The target is a bacterial TusA-related sulfurtransferase, from a family of small sulfur-carrier proteins.

Target sequence: MAVKFEQTGDGAYSLDVRGYSCPHPQMYTKKALEKMAAGDVLTLQFDNPSSGESILAMCESSGNELIDRADGSDGSTWKIQKA

Starting binder, a 65-residue minibinder: SMKEELFKKIVRFRFRQGLLTRRDLNSYFLVLESYKSGIVSREMFNFILGLAYHPAQKYIRENMQ

Predicted starting complex, target first:
């Protein structure tokens, strides 16, 4: 499965990393955020159970803000605002 | 290098404690090999190493005191 990083609107992006194992979701999320401007929002989809805590730690250390979180049995959809 | 050995130790520790799946373990070692071959930058490797370190320390604080 190829990584899909797409602009979905003005200042809005999506990244689907379902099917990837730790630490690839974190790597791809970092790369996506580096391409975005301050204030832009990334909608991130992942299903690796080990990745959530590390993605949270990334947000805390980088200043990017987790502004929405939906966790389910089939995976997670989070929204991260670029600092 | 010292950081490569630390990376292996942290990843193996997390796996032994049940914090990583076998697929996670394999993916971490793929990242290490990609770093050694130049495909993954030093900046990215250091980023991943730092993120791996935090969950290992949290586990120790919560389960081994």
């Amino acid at each position: 499965m190829a990584v899909k990083f797409e602009q979905t609107g003005d200042g809005a992006y999506s990244l689907d990393v379902r099917g990837y194992s730790c630490p690839h979701p974190q790597m791809y999320t970092k790369k996506a955020l580096e391409k975005m401007a301050a204030g832009d929002v990334l909608t991130l989809q992942f299903d690796n159970p080990s990745s959530g805590e590390s993605i949270l730690a990334m947000c805390e250390s980088s200043g990017n803000e987790l502004i929405d979180r939906a966790d389910g049995s089939d995976g997670s959809t989070w929204k991260i605002q670029k600092a | 290098s010292m950081k490569e050995e630390l990376f292996k130790k942290i990843v193996r520790f997390r796996f032994r404690q049940g914090l990583l799946t076998r697929r996670d373990l394999n993916s971490y070692f793929l990242v290490l090999e990609s770093y050694k071959s130049g495909i993954v930058s030093r900046e990215m490797f250091n980023f991943i190493l730092g993120l791996a370190y935090h969950p290992a320390q949290k586990y120790i604080r919560e389960n081994m005191q």

The site comprises two target loops (Ser21 to Pro23, Asn48 to Ser50) and two helical faces, one carrying Gln26, Met27 and Lys30, the other Glu53, Ala57 and Met58. The binder meets it mainly with its second and third helices. All structures and binding effects here are computed, and none has been tested experimentally.

## Round 1: positions 34 and 43

Ser34Asp with Glu43Asp is predicted to be helpful and becomes the working design. Binder position 34, on helix 2, makes no lasting contact either way. On helix 3, the shorter Asp43 gives up a salt bridge to target Lys30 but escapes the like charge of target Glu34. Reduced repulsion may outweigh that loss and the lost bridge from binder Lys58 to target Glu53.

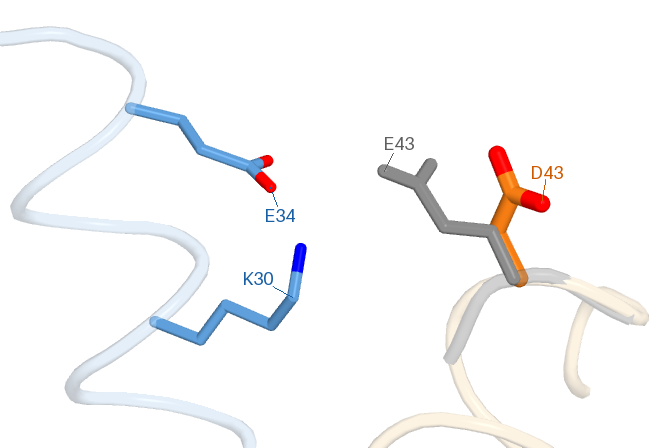
Glu43Asp beside target Lys30 and Glu34, with the old side chain gray, the new one orange and target residues blue. Each close-up shows one of several predicted models, with close polar atoms joined by dashes; the discussion ignores those that don't recur across predictions.

## Round 2: positions 28 and 47

Tyr28His with Phe47Ser is predicted to be harmless, but is not kept. On helix 2, His28 still packs against target Cys22 and Pro23 and adds a hydrogen bond to the Cys22 backbone. On helix 3, little Ser47 keeps target Lys30 but loses Met58. Gain and loss may cancel.

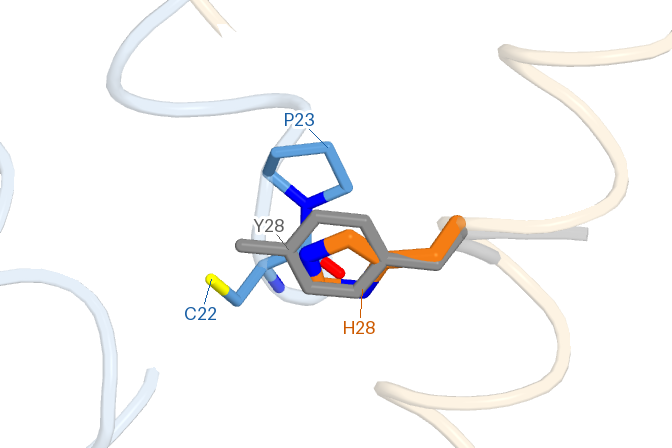
Tyr28His with target Cys22 and Pro23.

## Round 3: positions 24 and 51

For Asp24Glu with Leu51Arg, the predicted effect is negative. Binder Asp24, on helix 2, hydrogen-bonds to target Asn48, Ser50 and the Cys22 backbone; the longer glutamate keeps only the Ser50 bond. Leu51, on helix 3, lies against target Gln26, Ala57 and Met58, whereas charged arginine retains just Ala57.

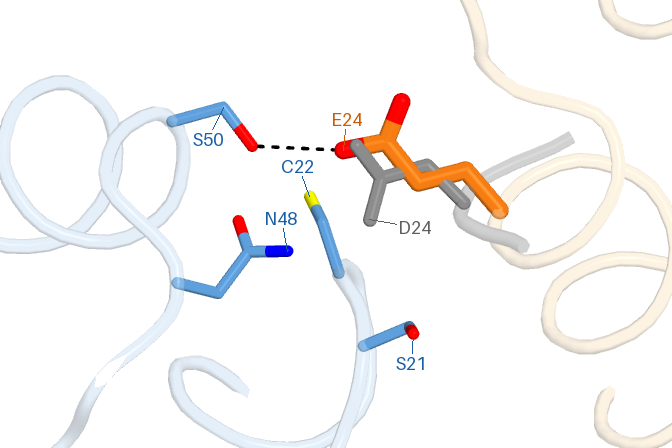
Asp24Glu with target Ser21, Cys22, Asn48 and Ser50.

## Round 4: positions 27 and 48

Ser27Leu with Ile48Leu is predicted to weaken binding greatly, and the binder cannot be placed reliably. Binder Ser27 had only grazed target Ser21 through His24, while Ile48 rested on Pro23 and Met27. Crowding at 27 or a poorer shape at 48 could be responsible.

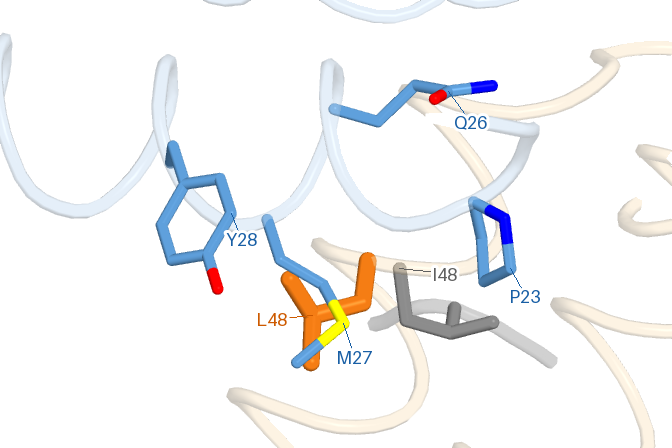
Ile48Leu laid onto the earlier pose, with target Pro23, Gln26 and Met27.

## Round 5: positions 19 and 28

Leu19Glu with Tyr28Trp is far inferior by the score. Binder loop residue 19 still just brushes target Ser50, and Trp28 still covers Cys22 and Pro23. However, binder Val31 loses target Met27, and Leu51 loses Ala57 and Met58. Perhaps the larger ring disturbs the helices' seating.

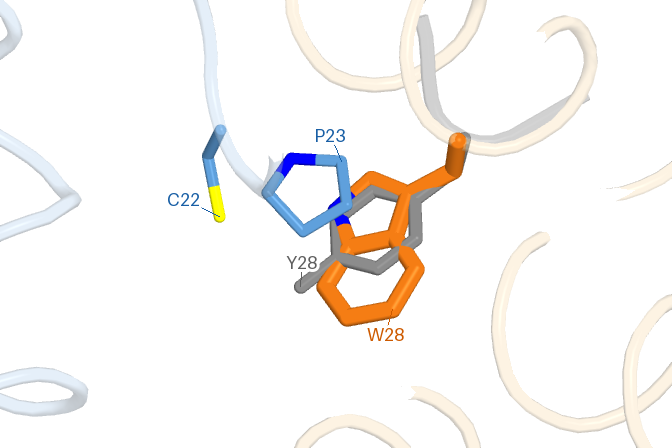
Tyr28Trp with target Cys22 and Pro23.

## Round 6: positions 47 and 51

Phe47Lys with Leu51Asn is predicted to be very harmful. Both binder positions lose target Met58, and Asn51 also loses Ala57, keeping only Gln26. Polar side chains probably suit this hydrophobic patch poorly, and Lys47 puts a positive charge beside target Lys30.

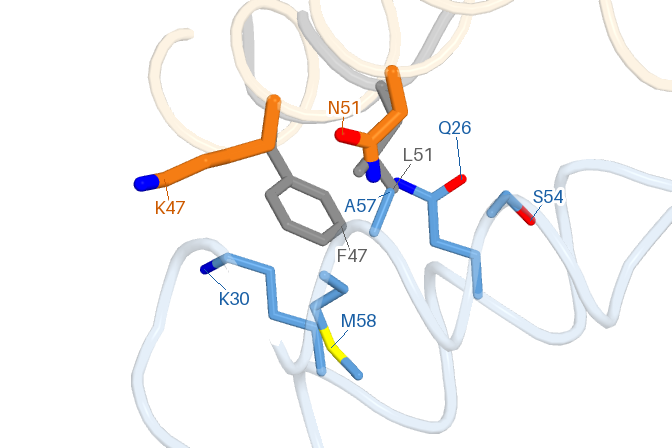
Phe47Lys and Leu51Asn with target Gln26, Lys30, Ala57 and Met58.

## Round 7: positions 14 and 19

The predicted effect of Arg14His with Leu19Phe is strongly negative. On helix 1, His14 loses arginine's faint contact with target Ser54, while Phe19 makes a backbone hydrogen bond to Ser50. Binder Leu51 slips off target Ala57 and Met58, which may matter more than either local change.

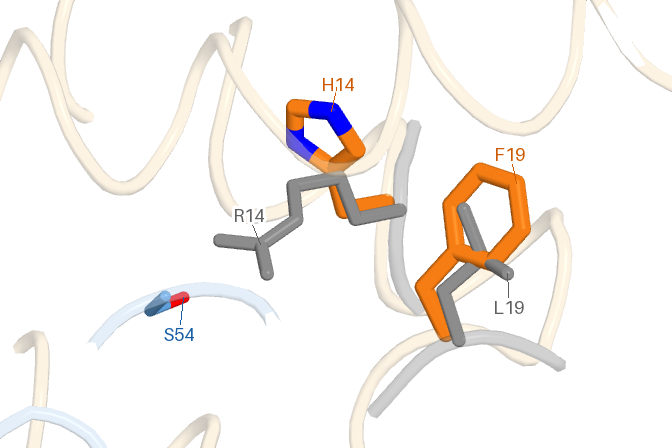
Arg14His and Leu19Phe with target Ser54.

## Round 8: positions 24 and 47

Asp24Asn with Phe47Leu is predicted to be very harmful, leaving no trustworthy pose. Asparagine replaces one of aspartate's accepting oxygens with a donor group, which could upset the bonds to the target loops. Leucine also removes the ring that lay on target Lys30 and Met58.

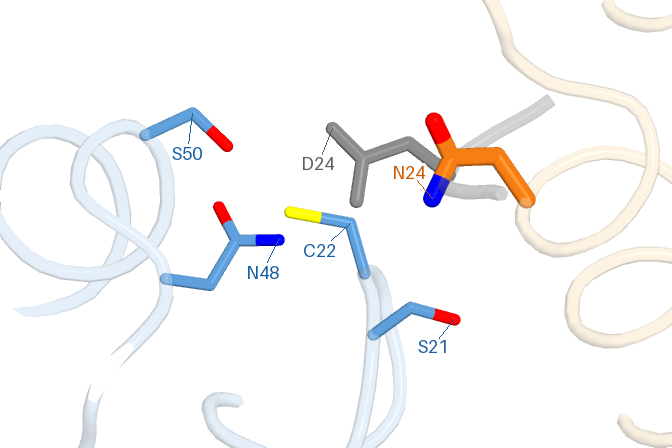
Asp24Asn with target Ser21, Cys22, Asn48 and Ser50.

## Round 9: positions 19 and 31

Leu19Phe with Val31Ile is inferior by the score. Binder Phe19 only skims target Ser50, as leucine did. On helix 2, Ile31 keeps target Pro23 and Met27 and adds His24. The contacts do not explain the decline.

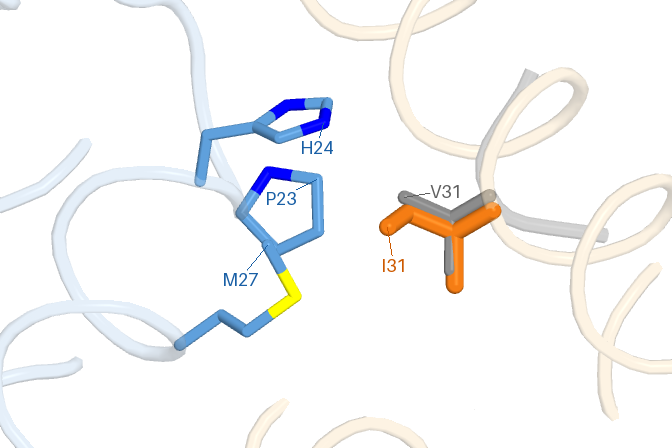
Val31Ile with target Pro23, His24 and Met27.

## Round 10: positions 20 and 24

Leu20Gln with Asp24His is predicted to weaken binding, and the pose changes. Binder loop residue 20 loses its light touch on target Ser50. The new histidine leans on target Ser21 and bonds to the Cys22 backbone, but not to Asn48 or Ser50, so it no longer links the two loops.

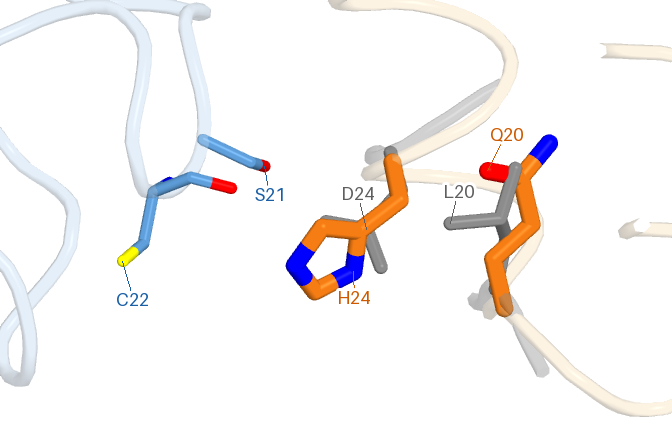
Asp24His and Leu20Gln with target Ser21 and Cys22, the old binder laid onto the new pose.

## Round 11: positions 54 and 55

His54Tyr with Pro55Leu is predicted to strengthen binding greatly and becomes the working design. These helix 3 positions previously offered the target almost nothing. Now Tyr54 packs against target Ala57, and Leu55 against Glu53 and Ser54, although binder Leu51 loses target Gln26. Removing proline, which lacks a backbone NH, may also steady the helix.

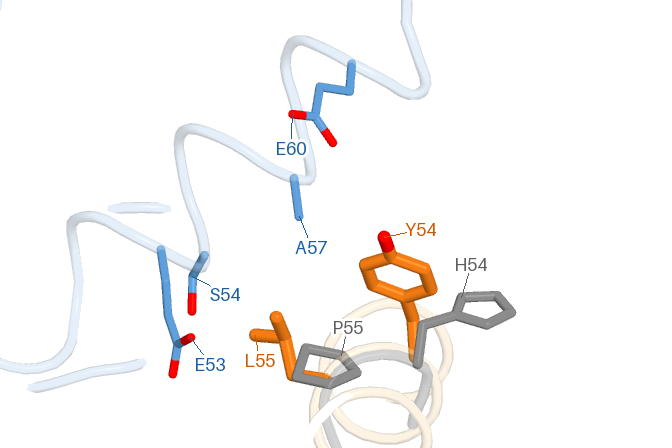
His54Tyr and Pro55Leu with target Glu53, Ser54, Ala57 and Glu60.

## Round 12: positions 24 and 47

Asp24Gln with Phe47Tyr is far inferior by the score. Binder Tyr47 preserves the packing on target Lys30 and Met58, but Gln24 bonds only to Ser50, and binder Leu19 loses its backbone bond to that serine. New contacts elsewhere apparently cannot make up for the thinner network.

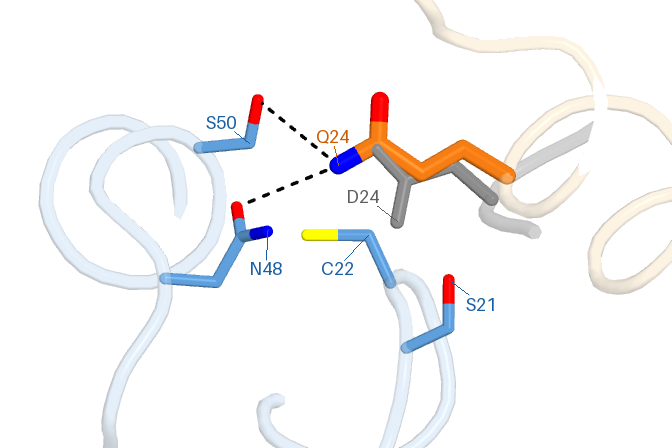
Asp24Gln with target Ser21, Cys22, Asn48 and Ser50.

## Round 13: positions 14 and 28

For Arg14Met with Tyr28Phe, the predicted effect is negative. In the working design, binder Arg14 forms a salt bridge with target Glu53. Neutral methionine cannot, though binder Lys58 takes up that partner. Phe28 still packs on target Cys22 and Pro23, but binder Leu51 trades target Ala57 for Gln26.

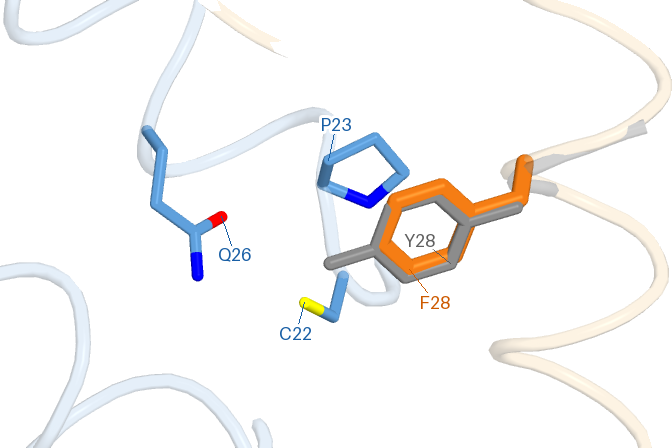
Tyr28Phe with target Cys22, Pro23 and Gln26.

## Round 14: positions 26 and 27

Asn26Asp with Ser27Asn is predicted to be neutral and is not kept. Binder position 26, on helix 2, has no lasting target contact either way. Asn27 hydrogen-bonds to the target Ser21 backbone and touches His24, so a modest polar side chain seems to fit here.

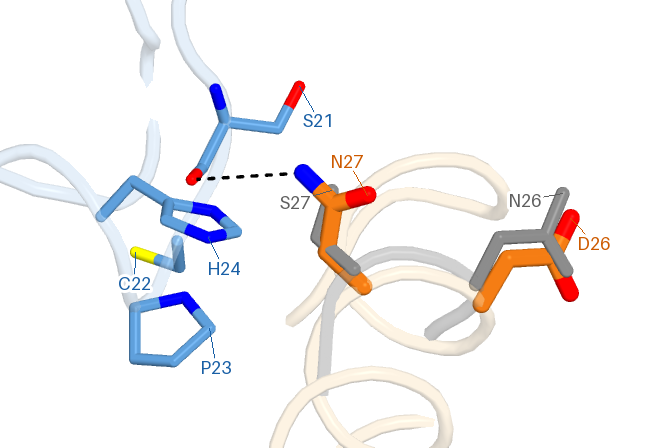
Ser27Asn and Asn26Asp with target Ser21, Cys22, Pro23 and His24.

## Round 15: positions 34 and 54

Asp34Ser with Tyr54His is about equal by the score, so the working design stands. Binder position 34 remains out of contact, and His54 only grazes target Ala57. Undoing these earlier edits costs little, suggesting that their partners, Asp43 and Leu55, account for more of the gains.

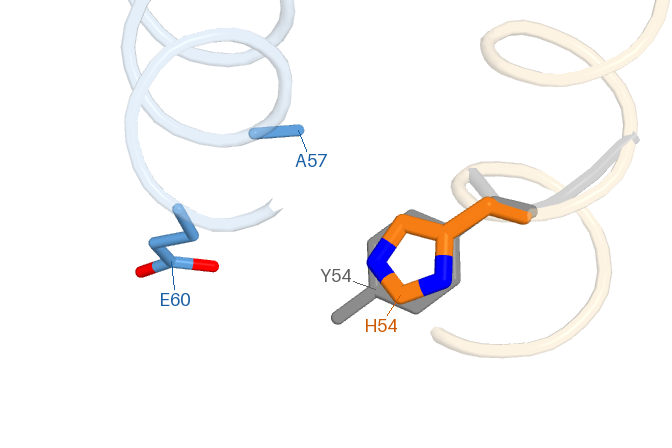
Tyr54His with target Ala57 and Glu60.

## Round 16: positions 24 and 28

Asp24Tyr with Tyr28Phe is predicted to weaken binding sharply. Binder Phe28 keeps target Cys22 and Pro23. Tyr24 spreads across both target loops but hydrogen-bonds only to Asn48, and binder Leu19 loses its bond to target Ser50. Broader packing seems a poor substitute for well-placed hydrogen bonds.

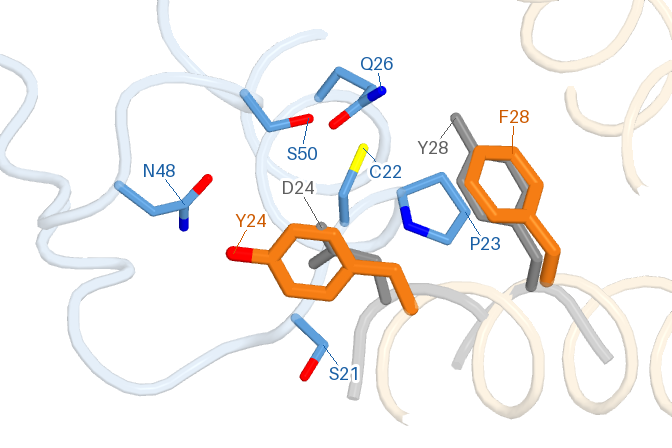
Asp24Tyr and Tyr28Phe with target Ser21, Cys22, Pro23, Asn48 and Ser50.

## Round 17: positions 27 and 28

The predicted effect of Ser27Ile with Tyr28Leu is strongly negative, and no dependable pose emerges. Isoleucine puts hydrophobic bulk near target Ser21 through His24, while leucine removes the ring that covered Cys22 and Pro23. Either could unseat the binder.

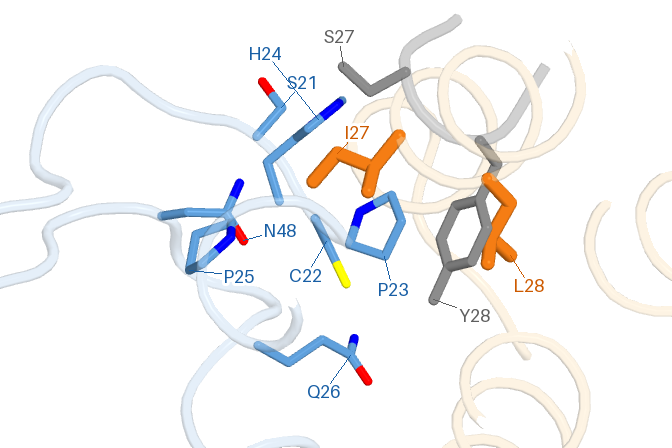
Ser27Ile and Tyr28Leu laid onto the earlier pose, with target Ser21, Cys22, Pro23 and His24.

## What this target wants

The best design comes from round 11 and carries Ser34Asp, Glu43Asp, His54Tyr and Pro55Leu. It is far superior to the start by the score, with a confidently modelled interface.

Final binder: SMKEELFKKIVRFRFRQGLLTRRDLNSYFLVLEDYKSGIVSRDMFNFILGLAYYLAQKYIRENMQ

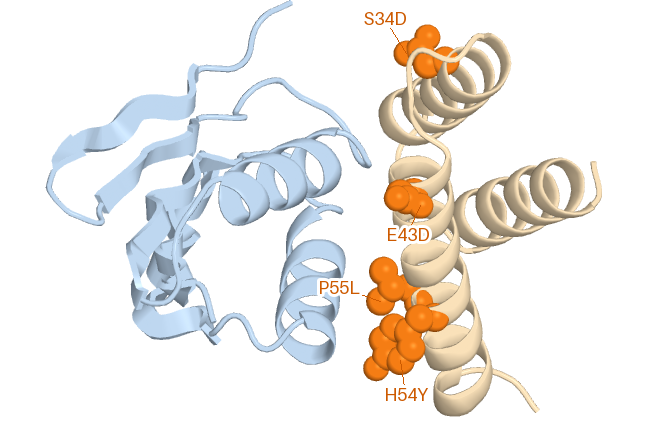
The final complex, with the target pale blue, the binder pale orange and side chains that differ from the start as orange spheres.

The predictions favor a short acidic side chain, binder Asp24, linking target Cys22, Asn48 and Ser50, with the binder Leu19 backbone also bonding to Ser50. Every replacement for Asp24 fares worse, though always alongside a second edit. Nearby, they favor a small or modest polar residue at binder position 27 and tyrosine, or possibly histidine, at 28.

Hydrophobic packing carries most of the rest. Binder Val31, Met44 and Ile48 surround target Met27, Phe47 and Leu51 meet Met58, and Leu55 extends the interface over Glu53 and Ser54. Binder Arg14 adds a salt bridge to target Glu53, while positions 34 and 54 appear tolerant.

With the caution that all edits came in pairs, the predictions argue against hydrophobic bulk at binder position 27, tryptophan or leucine at 28, a long acidic side chain at 43, polar or charged residues at 51, and proline at 55.